# Reading mutations at a minibinder interface

The target is a ribosomal protein/NADH dehydrogenase domain-containing protein from Orbiliaceae, possibly a single domain of it: MAARFAFSRQLKELRFHLCQSGATSNSLRSFITKSYPVMKKNNPEIPILIREAQGVSPRVFARYELGKETQVALSDLSEAEIEAKISALVQQTQA

The starting design is a 65-residue minibinder: GYYYYKVRFRYDRYGRLIFVEIRFFDRRGRLVLDVERYYYYEDRRYAPRLTPRQVRDYYYRRYFR

Here is the predicted structure of the unmutated complex.
């Protein structure tokens, strides 16, 4: 396994959308609160953007080199499932 | 870590806070963290009043170190 949250060199930006208070975003909110310091410590050059709005579904967007962007819906996932999906997303390379 | 920050507010026609953005920058002016939060009200009589410093303190505690 790669080191926890060692981002791919191809990753240029990570962006989260979530509801600041809604139950649907509870797992993502908890994940970000616990994991943001580690993600930023290990990847200081990569912007991590957080967009909070009432009623939005939890979602993560990853932007890579050449402007390619991927998004993953995070509704109805446990915090552990969210970590797994985000880890895969940020360690992904474009071959 | 950050070097400076900027906060932006928007209000509805009743003077209630509906949007806040805080951006943190490093010494080179690169954007380190950008957080936006939207507020929604259903006929409520009041809304939070926040200063830039209160916003900075809240998000600094959550996301730095």
């Amino acid at each position: 396994m790669a080191a926890r949250f060692a981002f791919s060199r191809q990753l240029k930006e990570l962006r989260f959308h979530l509801c600041q208070s809604g139950a649907t975003s509870n797992s993502l909110r908890s994940f970000i609160t616990k994991s943001y310091p580690v993600m930023k410590k290990n990847n200081p050059e990569i912007p991590i953007l957080i967009r909070e709005a009432q009623g939005v579904s939890p979602r993560v967007f990853a932007r890579y080199e050449l402007g390619k962007e991927t998004q993953v819906a995070l509704s109805d996932l446990s915090e552990a499932e969210i970590e797994a999906k985000i880890s895969a997303l940020v360690q992904q390379t474009q071959a | 870590g950050y070097y400076y920050y900027k906060v932006r507010f928007r209000y509805d026609r009743y003077g209630r806070l509906i949007f806040v953005e805080i951006r943190f920058f490093d010494r080179r002016g690169r954007l380190v963290l950008d957080v936006e939060r939207y507020y929604y009200y259903e006929d409520r009589r009041y809304a939070p009043r926040l200063t830039p410093r209160q916003v900075r303190d809240y998000y600094y505690r959550r996301y730095f170190r």

The site on the target comprises a strand running from I48 to A53, a helical surface that includes I32, T33, Y36, P37 and K40, and loop residues such as Q20 and Q54. The binder's third strand pairs with the target strand through the backbones of binder residues D34, E36 and Y38, while its second helix brings Y59, R62 and Y63 to the interface.

None of these binders has been made or tested; all structures and binding effects are predictions. Each design adds one mutation to the reference, the best design so far, which at first is the starting sequence.

## The pairing strand and the binder's C-terminal end

R37N in the binder, when compared with the reference, produces looser predicted binding. R37 sits on the third strand, where it rests against target Q20 and E52 and forms a salt bridge with E52. Asparagine is shorter and uncharged, so the loss of reach and charge is a likely cause. The variant has no reliably modelled pose, however, so its contacts cannot be read.

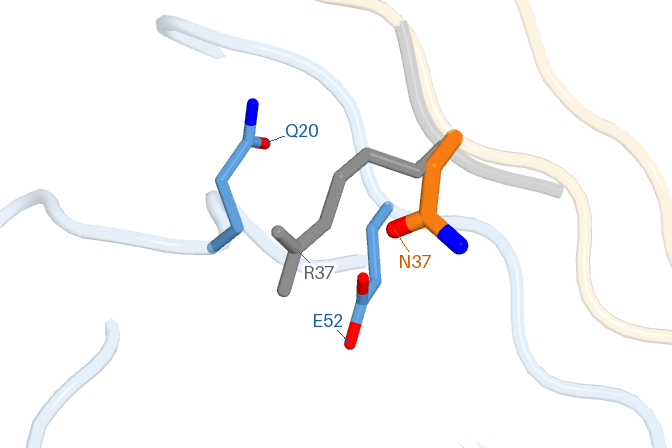
Binder mutation R37N, laid onto the earlier design's pose, with the old side chain in gray, the new one in orange and target Q20 and E52 in blue. Only one of the repeated predictions is pictured each time, with dashes for its possible hydrogen bonds; the description keeps to bonds found in a majority of the models.

As far as binding the target goes, R65F is predicted to be neutral. The binder's last residue only grazes target P37 as arginine and finds no lasting partner as phenylalanine, which suggests that little is at stake here. The salt bridge from binder R62 to target E52 also disappears in this model, at no evident cost. The reference is unchanged.

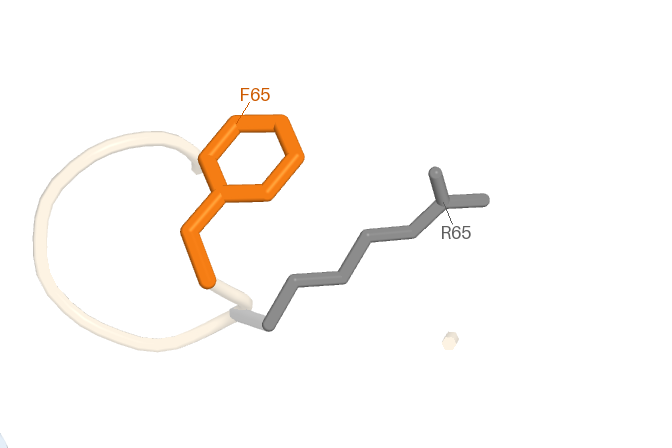
Binder mutation R65F, with the old binder laid onto the new pose and no target residue near enough to be drawn.

The predicted effect of Y59R is to reduce target engagement. From the binder's second helix, Y59 makes a hydrogen bond to target E52. Arginine might seem a natural partner for that glutamate, yet the variant cannot be placed on the target with confidence. Complementary charge is apparently no substitute for the shape and placement of the tyrosine.

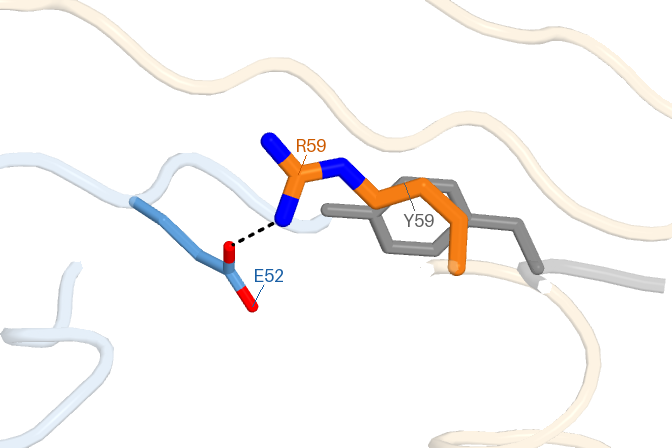
Binder mutation Y59R beside target E52.

Computed binding strength for the Y63V variant is lower than for the reference. Y63, on the same helix, lies against target I32, Y36 and I50, spanning a hydrophobic patch between helix and strand. The valine variant yields no dependable pose, but such a small side chain probably cannot cover the surface that an aromatic ring does.

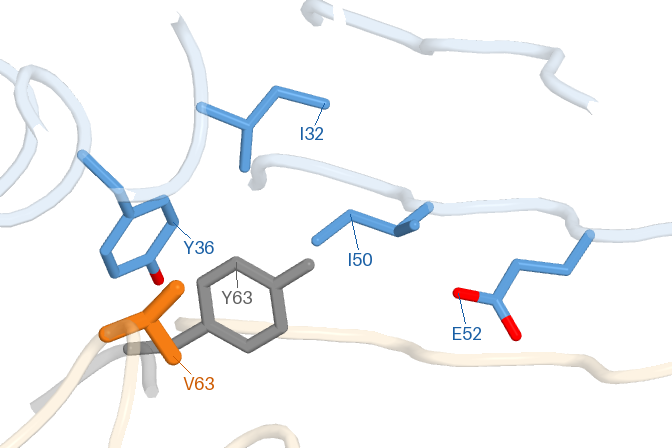
Binder mutation Y63V among target I32, Y36, I50 and E52.

Owing to R37Q, the complex is expected to weaken. Glutamine reaches farther than asparagine, but it too lacks the charge for the salt bridge that binder R37 makes with target E52, and again the pose is uncertain. A longer polar side chain does not seem to be enough. The starting design remains the reference.

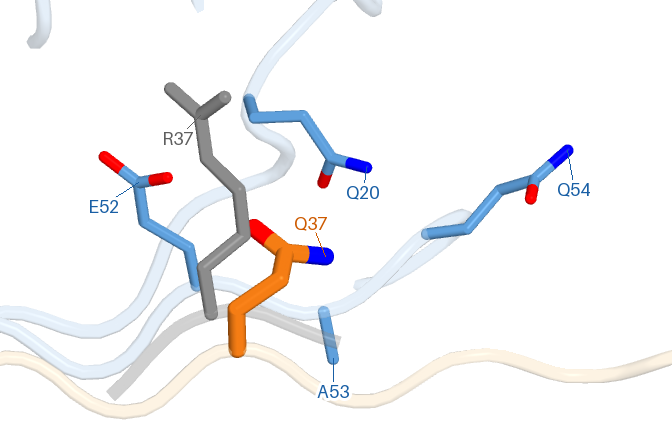
Binder mutation R37Q with target Q20, E52, A53 and Q54.

## The end of the strand and the adjoining loop

For Y38T, predicted binding to the target is higher. Binder Y38 pairs with the backbone of target E52, has a backbone hydrogen bond with Q20 and leans on A53. Threonine keeps only the pairing with E52 in this model, so the contacts do not explain the gain. One possibility is that threonine, whose branched side chain suits β-strands, steadies the pairing segment. Y38T joins the reference.

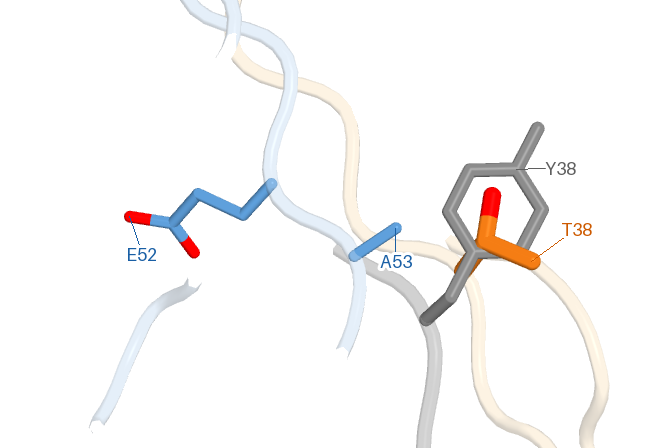
Binder mutation Y38T next to target E52 and A53.

Compared with that new reference, Y40G produces tighter modelled binding. The binder's loop tyrosine now only brushes target A53 and Q54, and glycine stays in marginal contact with Q54. Farther away, binder Y63 gains packing against target T33. Removing a bulky, little-used ring and freeing the backbone may let the binder settle differently. Y40G is carried forward.

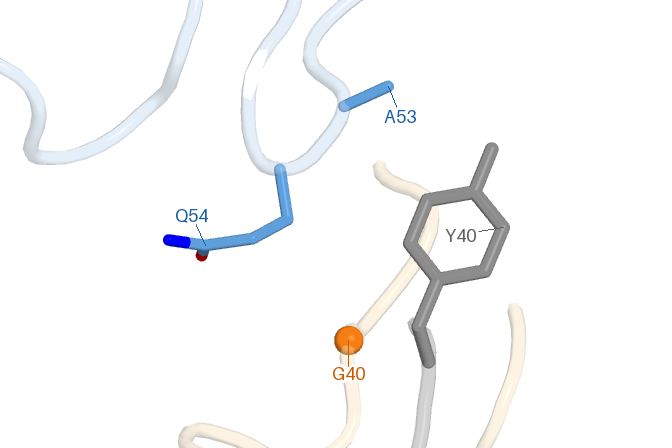
Binder mutation Y40G near target A53 and Q54.

## Side chains facing target R51 and E52

As far as predicted binding goes, R37K is strongly detrimental. Lysine preserves the positive charge and still lies against target Q20 and E52, but the salt bridge with E52 is gone, as is a backbone hydrogen bond between binder D34 and target R51. Taken with the asparagine and glutamine variants, this suggests that the position depends on arginine's length and its flat guanidinium group as well as its charge.

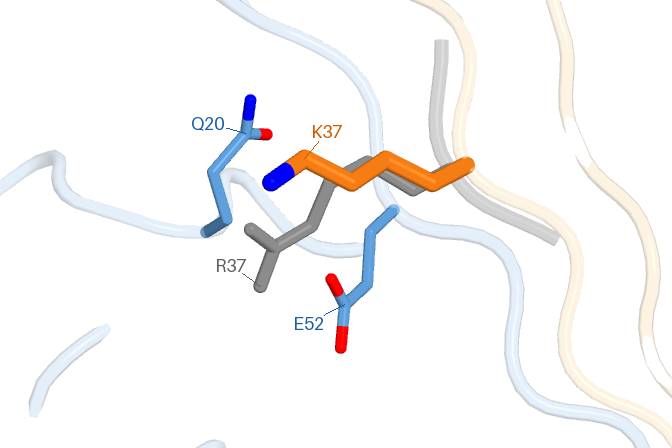
Binder mutation R37K with target Q20 and E52.

The computed effect of E21R on target engagement is an improvement over the reference. E21, on the binder's second strand, has no consistent contact with the target. Arginine here comes close to target R51, an approach of like charges that would normally be unfavorable. The contacts therefore leave this gain unexplained. E21R is kept, alongside Y38T and Y40G.

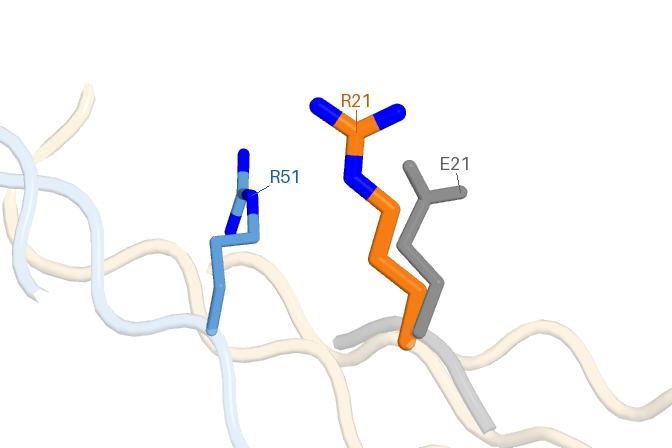
Binder mutation E21R and target R51.

Predicted binding strength for the E36R variant is far lower than for the reference. Binder E36 lies in the middle of the pairing strand, bonding to the backbones of target I50 and E52 while its side chain forms a salt bridge with R51. Arginine retains the backbone pairing and the packing against R51, but puts a like charge where the salt bridge was. Binder R65 also loses contact with target P37. The same charge reversal that helps at position 21 probably hurts here because it destroys a direct ion pair.

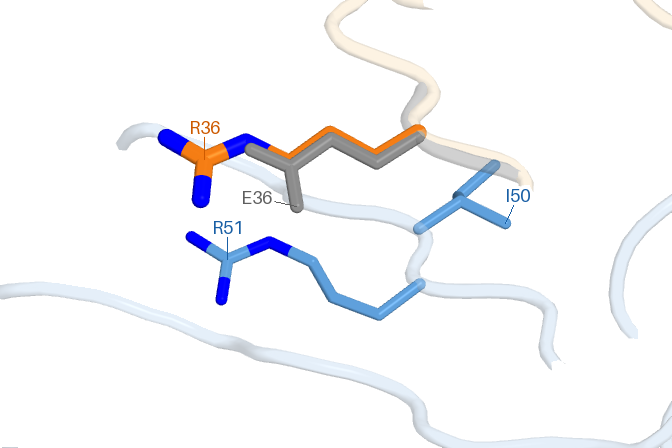
Binder mutation E36R across from target I50 and R51.

Owing to V35N, the modelled complex strengthens. Valine at this third-strand position simply sits against target I50. Asparagine preserves that contact and adds a hydrogen bond to target E52. The strand pairing also extends, as binder T38 bonds to the backbone of target Q54, and binder F64 settles onto target Y36 and P37 while binder R65 leaves P37. A small amide seems well suited to this border between nonpolar and charged surface. V35N becomes part of the reference.

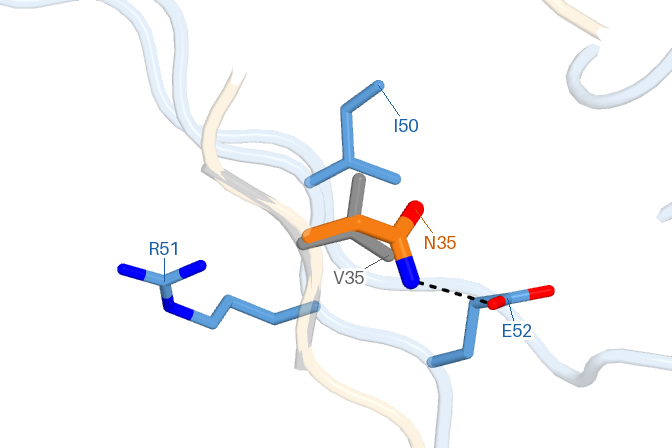
Binder mutation V35N with target I50, R51 and E52.

For E36F, predicted binding to the target is much lower. Phenylalanine maintains the backbone pairing with target I50 and E52 and still rests on R51, but cannot form the salt bridge. Backbone hydrogen bonds also vanish between binder L31 and target K40, binder D34 and target R51, and binder T38 and target Q54. Since a neutral ring and a positive arginine both fare badly, the missing negative charge is the simplest shared explanation.

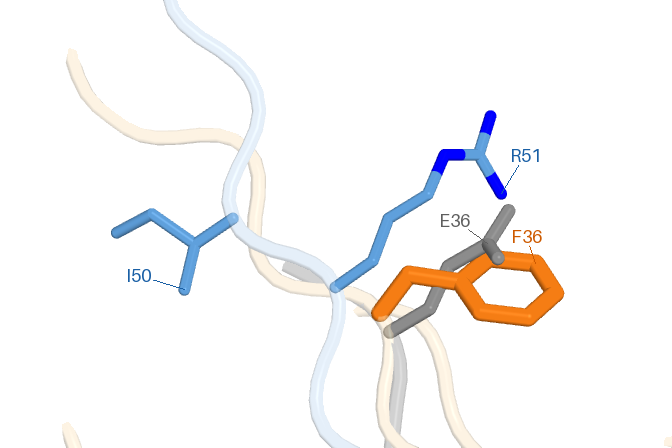
Binder mutation E36F beside target I50 and R51.

## The binder's helices and the surroundings of target E52

F64R in the binder, when compared with the reference, produces much looser predicted binding. F64, at the end of the second helix, lies against the rings of target Y36 and P37. Arginine makes only glancing contact with those residues and with target K40. The likely cost is the exchange of snug nonpolar packing for a flexible, charged side chain near a lysine.

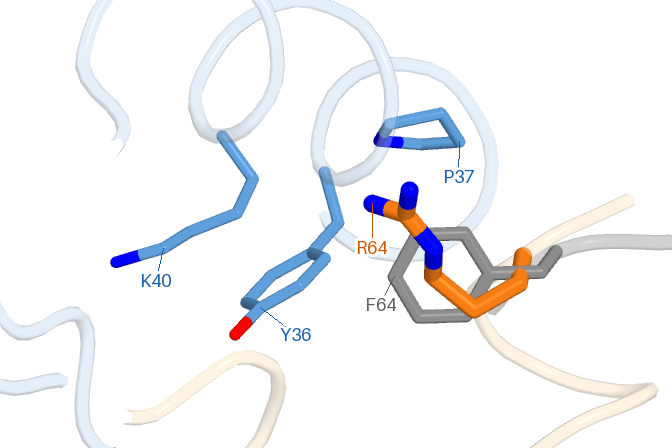
Binder mutation F64R with target Y36, P37 and K40.

As far as binding the target goes, R62Y is predicted to be highly detrimental. Binder R62 forms a salt bridge with target E52, despite lying near the positive target R29. Tyrosine gives up that bridge and merely skims target T33. Binder L33 gains contact with target I50, but binder Y63 and F64 lose their packing on target T33 and Y36 respectively, and binder T38 no longer pairs with target Q54. The mutation appears to disturb the seating of the helix.

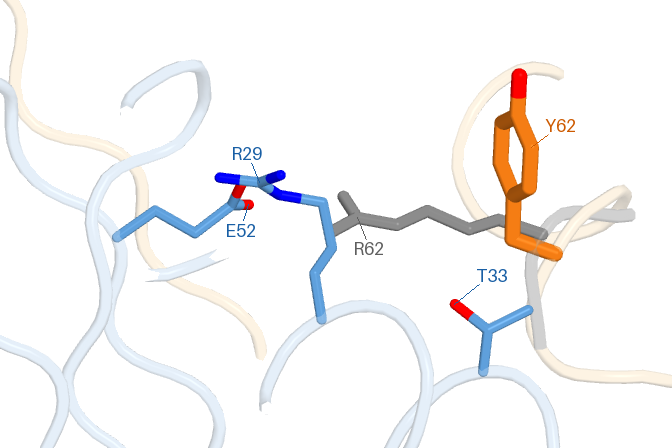
Binder mutation R62Y among target R29, T33 and E52.

With D43N, computed target engagement is comparable to that of the reference. D43, in the binder's first helix, touches target Q54, whereas asparagine holds no stable contact. This peripheral interaction seems to contribute little, and the reference keeps its aspartate.

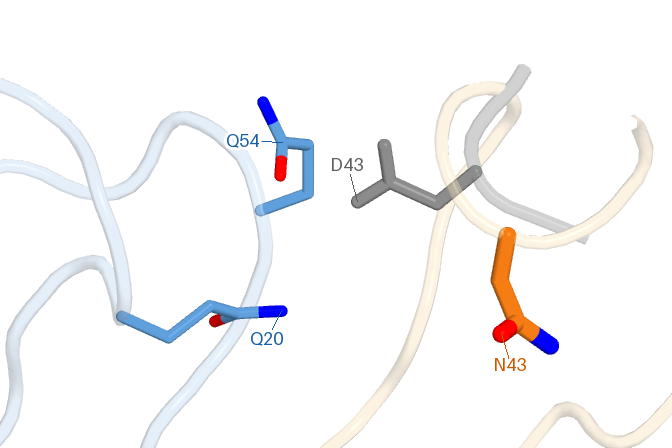
Binder mutation D43N near target Q20 and Q54.

Expected binding strength for R37N, this time made in the current reference, is far lower. Here the variant's contacts can be read: asparagine hydrogen-bonds to target Q20 and touches E52, but has no salt bridge. Hydrogen bonds are lost from binder Y59 to target E52, binder L31 to target K40, and binder T38 to target Q54. New packing of binder V32 on target K40 and binder L33 on target I50 does not compensate. The arginine's ion pair seems to remain important even with binder N35 also serving target E52.

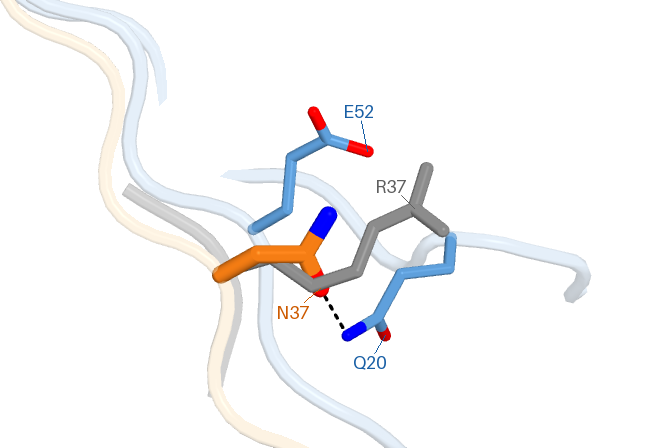
Binder mutation R37N beside target Q20 and E52.

Owing to R62E, the complex is predicted to weaken sharply. Glutamate could in principle pair with target R29, but the model shows only a faint contact with target T33. The salt bridge to target E52 is lost, binder F64 comes off target Y36 and P37, and binder T38 loses its backbone bond to target Q54. Because the R65F design loses the same salt bridge without penalty, the damage from both replacements at position 62 may lie partly in these wider changes.

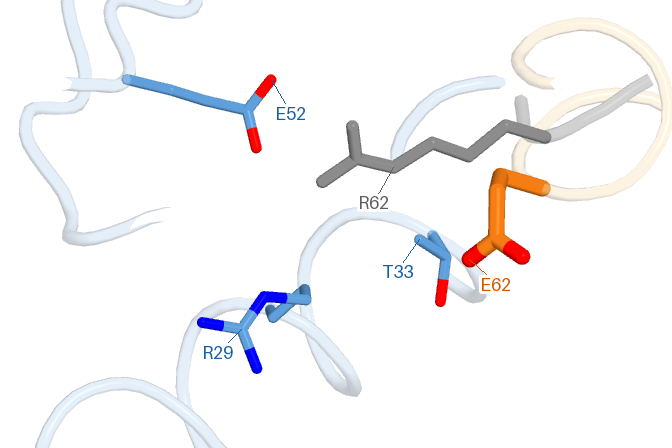
Binder mutation R62E with target R29, T33 and E52.

## The interface as a whole

The best design of the series carries E21R, V35N, Y38T and Y40G. It is predicted to bind far better than the starting design, and its interface is modelled with confidence.

Its sequence is: GYYYYKVRFRYDRYGRLIFVRIRFFDRRGRLVLDNERTYGYEDRRYAPRLTPRQVRDYYYRRYFR

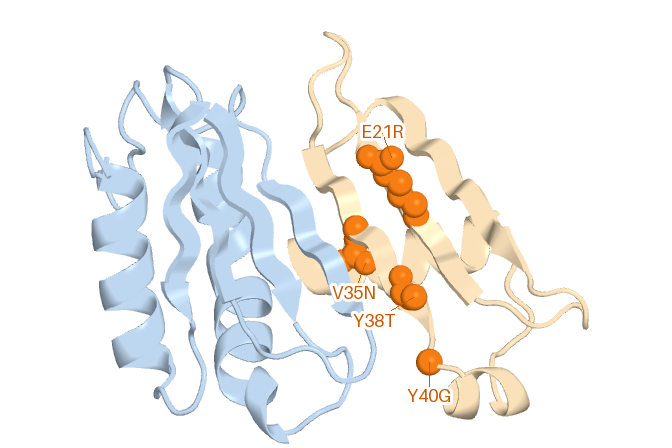
The whole final complex, with the target in pale blue, the binder in pale orange and the side chains that differ from the start as orange spheres.

The predictions favor a binder that pairs a strand with the backbone of target I50, E52 and Q54, then matches the charges along it. Acidic side chains at binder positions 34 and 36 meet target R51. Target E52 is surrounded by salt bridges from binder R37 and R62 and hydrogen bonds from binder N35 and Y59. Beside this polar network, aromatic rings at binder positions 63 and 64 cover the patch formed by target I32, T33, Y36, P37 and I50.

Toward the end of the pairing strand, the models prefer threonine at binder position 38 and glycine at 40 to tyrosines. They also prefer arginine at 21, for no reason evident in the contacts, and are indifferent to the mutations tried at 43 and 65. They argue against removing the negative charge at 36, putting a small or charged side chain in place of the helix's aromatic rings at 59, 63 and 64, and giving up the arginine at 62 or at 37, where even lysine is predicted to bind much more weakly.